# Designing a nanobody against a KilA-N DNA-binding domain-containing protein

Target, a KilA-N DNA-binding domain-containing protein: MTKLMQIDNEHLEKKIYQVRGQKVMLDSDLAELYGVETSALNRQVKRNIERFPSDFMMRLTESEFQNLTCQIGISSSVHGGRRKPPYVFTELGVSMLSSVLNSERAIKINIEIMRAFVKMRAITAIHGEFSTRLAELEKTVKTQGGSIDFILDLIDREMKKKRIGFKPGKKDDDA

Starting nanobody, numbered sequentially along its chain: QVQLVESGGGLVQPGRSLRLSCAASGYTGTFILAAWYRQAPGKQRELVASIDDDGDAYYADSVKGRFTISRDNGKNTVYLQMNSLKPEDTAVYYCNVNATDYWGQGTQVTVSS

Predicted starting complex, target first:
């Protein structure tokens, strides 16, 4: 009861994974959040499959499921014991789930899940911006380093001219 | 992009059987839901049968007990076995996968004496 009404955004973010370049949630995790059996959730989705195009919902391949299990370190209830891979739902798919479940609980939970997706999207965008700015800074440093090297070389040539005027002897002896 | 090719239609007498096939290409995974629709002249396209990737099937009341949908996930192929055909089954039959908005050309089924 109270556990279902106190959804922690950080807890939700840990249940958002990356598959095929998209952020997704597992059918089992969503069912747990909605307080229903996974089979019941999936049955309701299939009854309304026209609302769930391929950019809303997909079934993991065996290799994708194995990779995800490894990455998460999930309990034995999920790892190694599954006979077929789970369905996963994108942000779009999760938003559609509230319309097919038609419950006050689903509405409240979906609001928090959508907030988690938005937060994850914002973090990804900031990270991409930092990577771009870092690459630009690296270019700038490299260019400035080259300019500094050129200036140092120019100064060295001028110092050699002055040194030749003051102390030319040793260079001339060395053939 | 998914490509759908329906086949197996034809002209048959009432009470006879036909088996429709649908080959899906361009799809990299197992499709979750496969379905057969039909459209008679002057009518809207209607759902005839569907089958999910667990083998659970749905049938419209008008075909229940006469039609059987099946699938071969290894070949991305969907079948519709149509028994005890009636003149009102006359239509162009289309398959669909995962409720995409792509439709093939369909296959004509005509039931007439």
């Amino acid at each position: 009861m109270t556990k279902l009404m106190q959804i922690d955004n950080e807890h939700l973010e840990k249940k958002i994974y990356q598959v095929r370049g998209q952020k997704v949630m597992l059918d089992s995790d969503l069912a747990e959040l909605y307080g229903v059996e996974t089979s019941a959730l999936n049955r309701q989705v299939k009854r309304n499959i026209e609302r769930f195009p391929s950019d809303f919902m997909m079934r993991l391949t065996e290799s994708e499921f194995q990779n995800l299990t490894c990455q998460i370190g999930i309990s034995s209830s999920v790892h190694g014991g599954r006979r077929k891979p789970p369905y996963v739902f994108t942000e779009l798919g999760v938003s559609m789930l509230s319309s097919v479940l038609n419950s006050e609980r689903a509405i409240k939970i979906n609001i928090e899940i959508m907030r988690a997706f938005v937060k994850m999207r914002a973090i990804t965008a900031i990270h991409g911006e930092f990577s771009t700015r870092l690459a630009e800074l690296e270019k700038t440093v490299k260019t400035q380093g080259g300019s500094i090297d050129f200036i140092l070389d120019l100064i060295d040539r001028e110092m050699k001219k002055k040194r030749i005027g003051f102390k030319p002897g040793k260079k001339d002896d060395d053939a | 992009q998914v490509q759908l090719v329906e086949s197996g239609g034809g002209l048959v007498q009432p009470g006879r059987s036909l088996r429709l096939s649908c080959a899906a290409s361009g799809y990299t995974g197992t499709f979750i839901l496969a379905a057969w629709y039909r459209q008679a002249p002057g009518k809207q396209r209607e759902l005839v049968a569907s089958i999910d990737d667990d083998g659970d099937a749905y049938y419209a009341d008008s075909v229940k007990g006469r039609f059987t949908i099946s699938r071969d996930n290894g070949k991305n192929t969907v079948y519709l076995q149509m028994n005890s055909l009636k003149p009102e089954d006359t239509a162009v039959y289309y398959c669909n996968v995962n409720a995409t908005d792509y439709w093939g050309q369909g296959t004509q089924v005509t039931v007439s004496s």

All structures and binding outcomes here are computed predictions, and none comes from an experiment.

## 1. D52N

D52N, in the binder's CDR2, is predicted to diminish binding sharply. D52 lies against target K46 and forms a salt bridge with it, whereas the variant cannot be placed reliably. Asparagine keeps the size but drops the negative charge, so charge probably matters here.

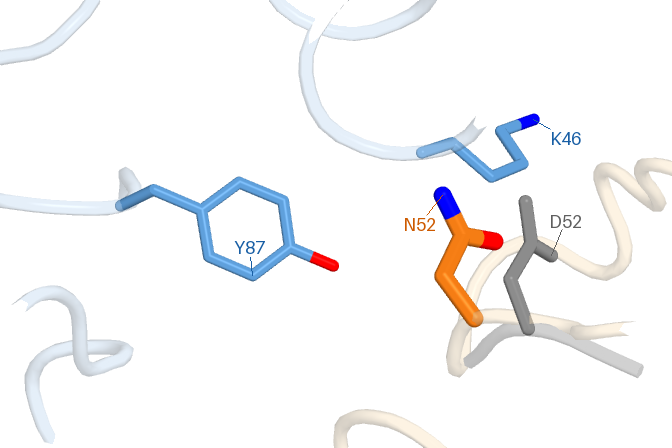
D52N near target K46 and Y87, with the old side chain gray, the new one orange and target residues blue. The close-ups each come from a single predicted structure, whose polar contacts are dashed; the discussion ignores those that don't recur across predictions.

## 2. A99E

In CDR3, A99E is expected to hurt. The alanine rests against target E50, and with glutamate the binding arrangement becomes uncertain. A longer, acidic side chain could both crowd and repel E50.

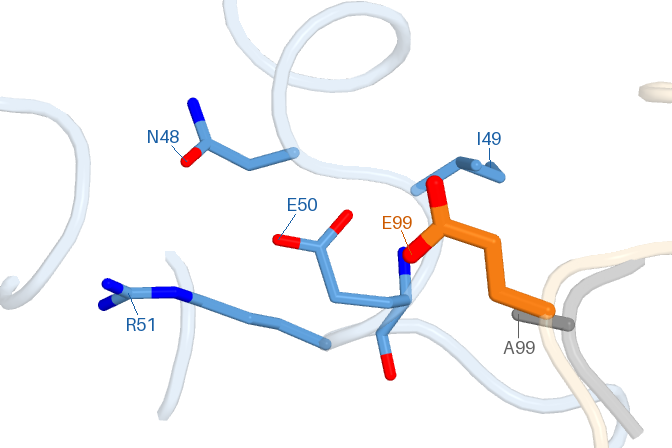
A99E overlaid on the earlier pose, near target I49 and E50.

## 3. D54P

D54P is expected to hurt badly. This CDR2 aspartate forms salt bridges with target K46, R59 and K84, and no dependable complex emerges with proline. Proline may restrict the loop's backbone while offering little to replace those contacts.

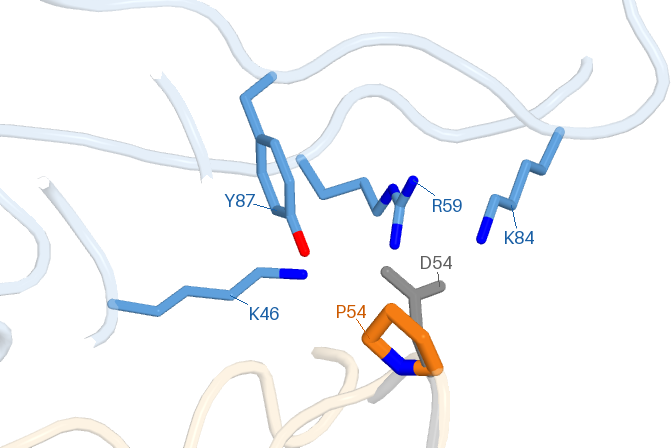
D54P overlaid on the earlier pose, near target K46, R59, K84 and Y87.

## 4. D53N

A steep fall in binding is predicted for D53N. In CDR2, D53 pairs with target K46 and R59, lies against R59 and Y87, and hydrogen-bonds to Y87. The variant's position is unresolved. Asparagine can still hydrogen-bond, which points to the lost charge as the cause.

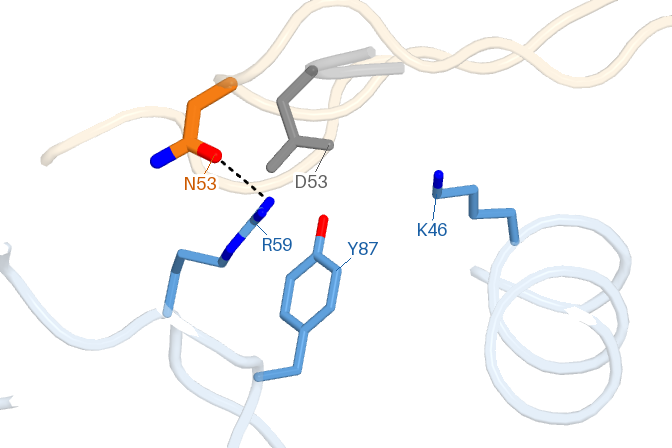
D53N near target K46, R59 and Y87.

## 5. D52Q

D52Q is predicted to diminish binding greatly. It removes the salt bridge to target K46 and leaves no trustworthy pose. Neither a short nor a longer neutral amide seems able to stand in for the acid.

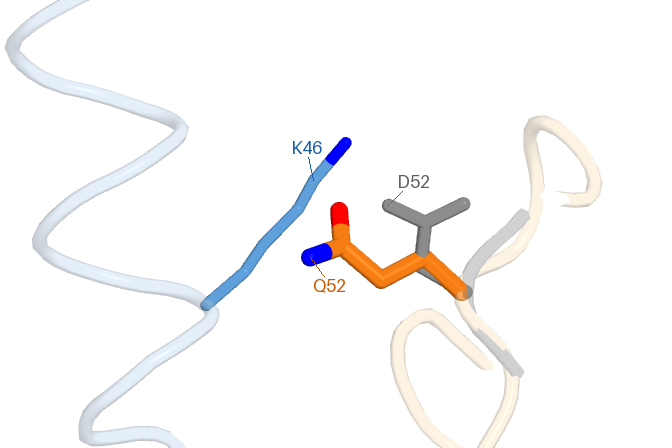
D52Q overlaid on the earlier pose, near target K46.

## 6. D54W

D54W is predicted to boost binding and becomes the running best. The aspartate's salt bridges give way to a tryptophan lying against target R59, K84 and P85. Its broad ring plausibly suits the proline and the long hydrocarbon stems of arginine and lysine, a surface that P54 could not supply.

The binder also shifts. Its A35 now meets target I49, its framework L47 meets target R47, and its S50 hydrogen-bonds to the backbone of target K46, while its D53 no longer rests against target Y87. The benefit may therefore come partly from the new pose.

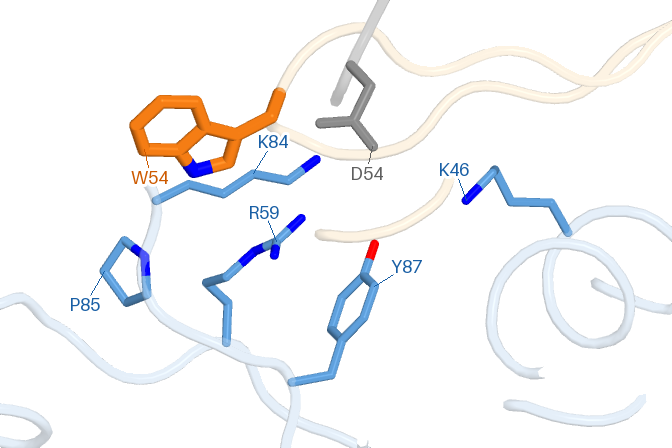
D54W near target K46, R59, K84, P85 and Y87.

## 7. N98D

Added to W54, the CDR3 change N98D is expected to help, and it is carried forward. Both asparagine and aspartate sit against target S54, so the contacts do not explain the gain.

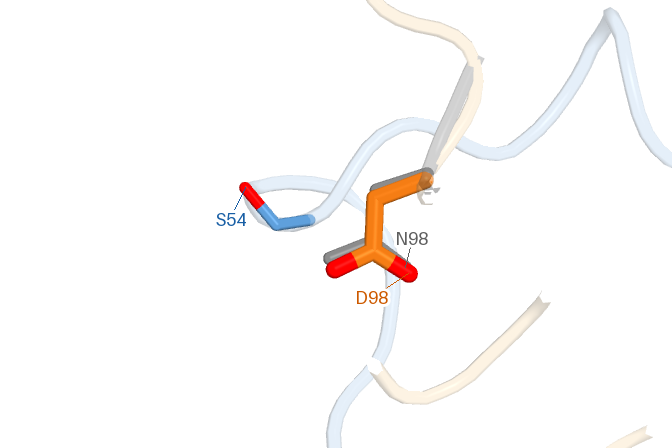
N98D near target S54.

## 8. I32L

I32L, in CDR1, is predicted to boost binding and joins W54 and D98 in the running best. At this stage the isoleucine touches target M58, whereas leucine reaches M57, M58 and Y87. Leucine branches farther from the backbone, which probably fits this largely hydrophobic strand surface better.

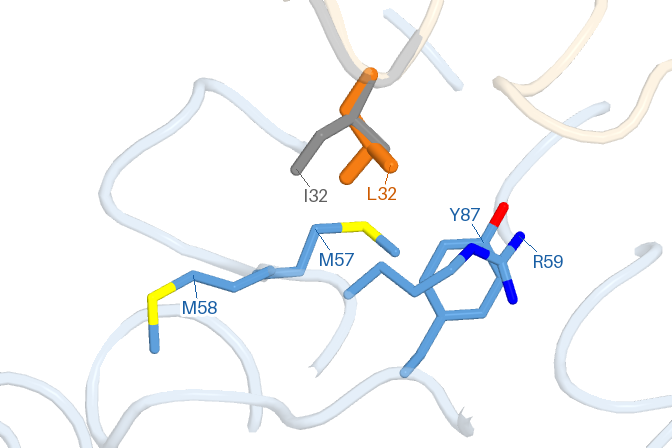
I32L near target M57, M58, R59 and Y87.

## 9. L32H

L32H is expected to hurt considerably. Leucine's contacts with target M57, M58 and Y87 are replaced by a histidine that only grazes R59 and Y87. Binder D52 gains contact with target K46, apparently without compensating. A flat, polar ring seems a poor match for the methionine patch.

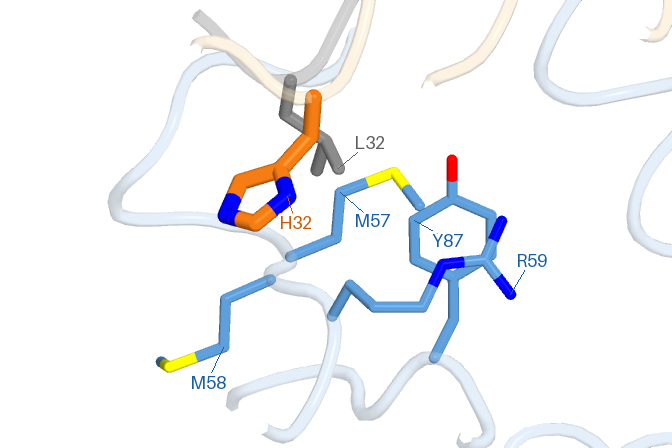
L32H near target M57, M58, R59 and Y87.

## 10. S50I

With S50I, in CDR2, binding is predicted to diminish substantially. Both residues touch target I49, but isoleucine loses serine's hydrogen bond to the backbone of target K46. Binder A35 also parts from target I49, and binder D98 from target S54. The added bulk may push the surfaces apart.

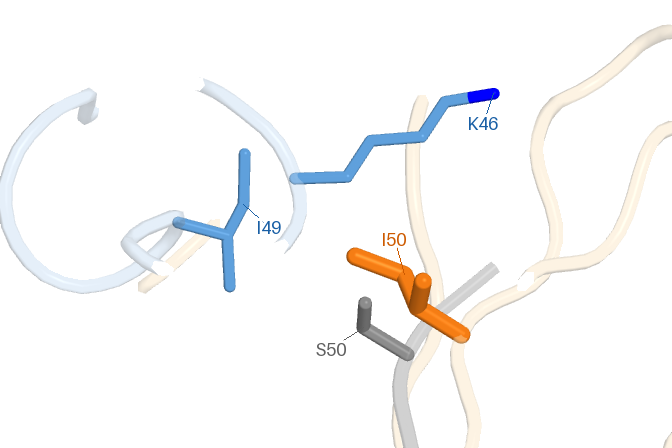
S50I near target K46 and I49.

## 11. D53L

D53L is expected to hurt severely. In the running best, D53 makes a salt bridge with target R59, and the leucine variant has no reliable placement. Polar and hydrophobic replacements have now both fared poorly, strengthening the case for a negative charge.

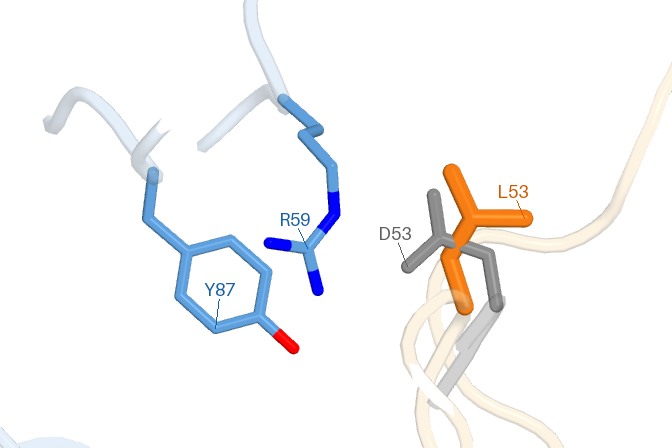
D53L overlaid on the earlier pose, near target R59 and Y87.

## 12. L32V

L32V is predicted to diminish binding. Valine touches target R59 instead of M57, M58 and Y87, although neighboring binder L33 picks up M57. Valine is shorter than leucine and, like isoleucine, branches near the backbone, so reach and shape appear to matter alongside hydrophobicity.

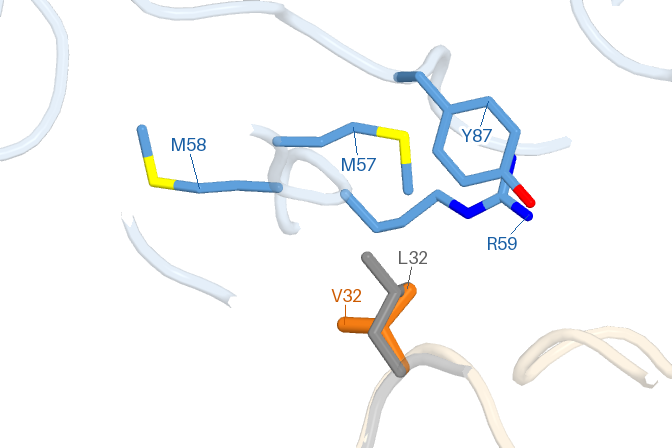
L32V near target M57, M58, R59 and Y87.

## 13. D56W

A large loss of binding is predicted for D56W, in CDR2. The aspartate's salt bridge with target K84 is exchanged for tryptophan contact with target K46. Binder D52 picks up a salt bridge to K84, but this appears insufficient. Trading an acid for a ring, favorable at position 54, does not transfer to this site.

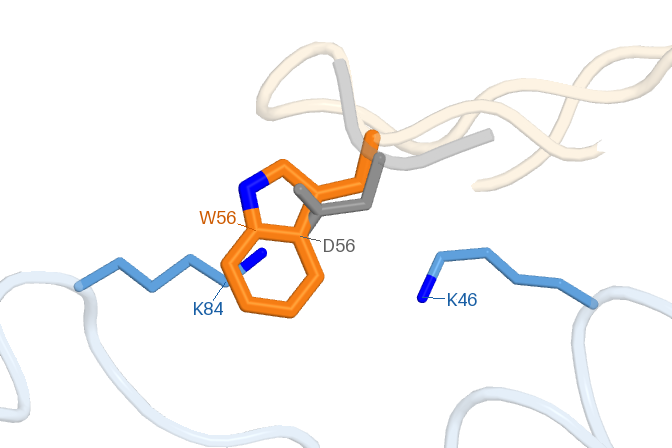
D56W near target K46 and K84.

## 14. A99I

A99I is expected to hurt a great deal. Alanine sits against target E50 and P53, while isoleucine keeps E50, gains I49 and loses P53. Together with A99E, this suggests a tight spot that suits a small side chain.

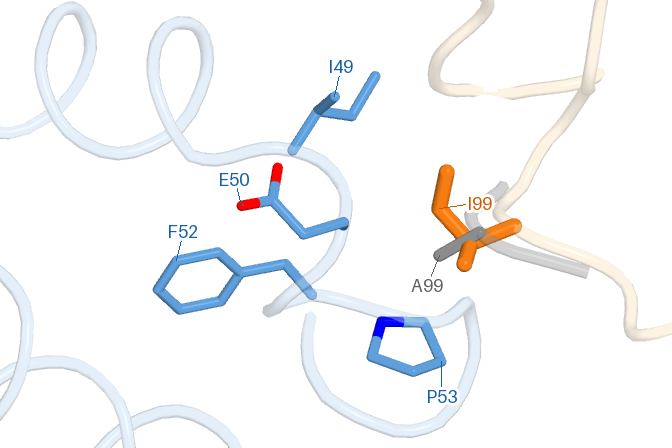
A99I near target I49, E50, F52 and P53.

## 15. D52W

D52W is predicted to diminish binding heavily. By now D52 forms salt bridges with target K46 and R59 and a hydrogen bond with Y87. With tryptophan, the complex cannot be modelled with confidence. As with the amides, losing the charge is the likely problem, and bulk may add to it.

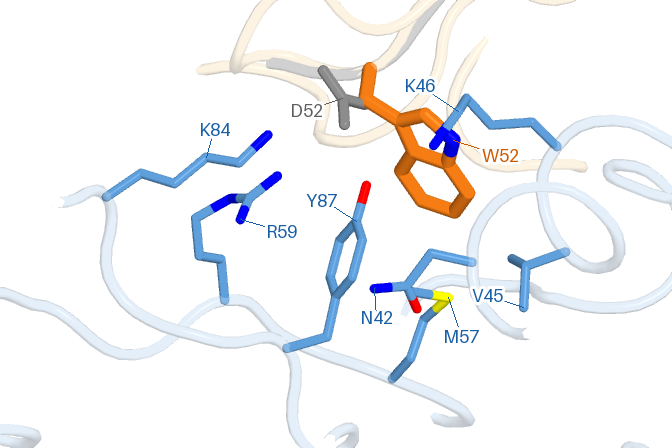
D52W overlaid on the earlier pose, near target K46, R59, K84 and Y87.

## What this target wants from a binder

The best design overall carries I32L+D54W+N98D. It has a confidently modelled interface and is predicted to bind far better than the starting nanobody.

Final sequence: QVQLVESGGGLVQPGRSLRLSCAASGYTGTFLLAAWYRQAPGKQRELVASIDDWGDAYYADSVKGRFTISRDNGKNTVYLQMNSLKPEDTAVYYCNVDATDYWGQGTQVTVSS

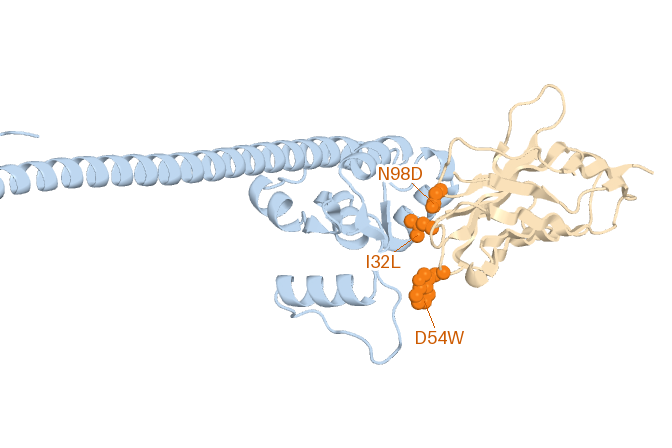
The final complex, with the target pale blue, the binder pale orange and the changed side chains as orange spheres.

The predictions favor an acidic CDR2 facing the target's basic patch, with binder D52 paired to K46 and R59, D53 to R59, and D56 to K84. Position 54 is the exception, where tryptophan lying across target R59, K84 and P85 is preferred. In CDR1, leucine at 32 best suits target M57, M58 and Y87.

Small residues are favored at binder 50, where serine bonds to the target's K46 backbone, and at 99, where alanine meets target E50 and P53. Aspartate is preferred to asparagine at 98, for reasons that remain unclear. Binder L33 and A35 against target I49, and binder L47 and Y58 against target R47, also contribute contacts, though none was varied.

The predictions argue against removing the charge at binder 52, 53 or 56, placing proline at 54, using polar or shorter side chains at 32, and adding bulk at 50 or 99.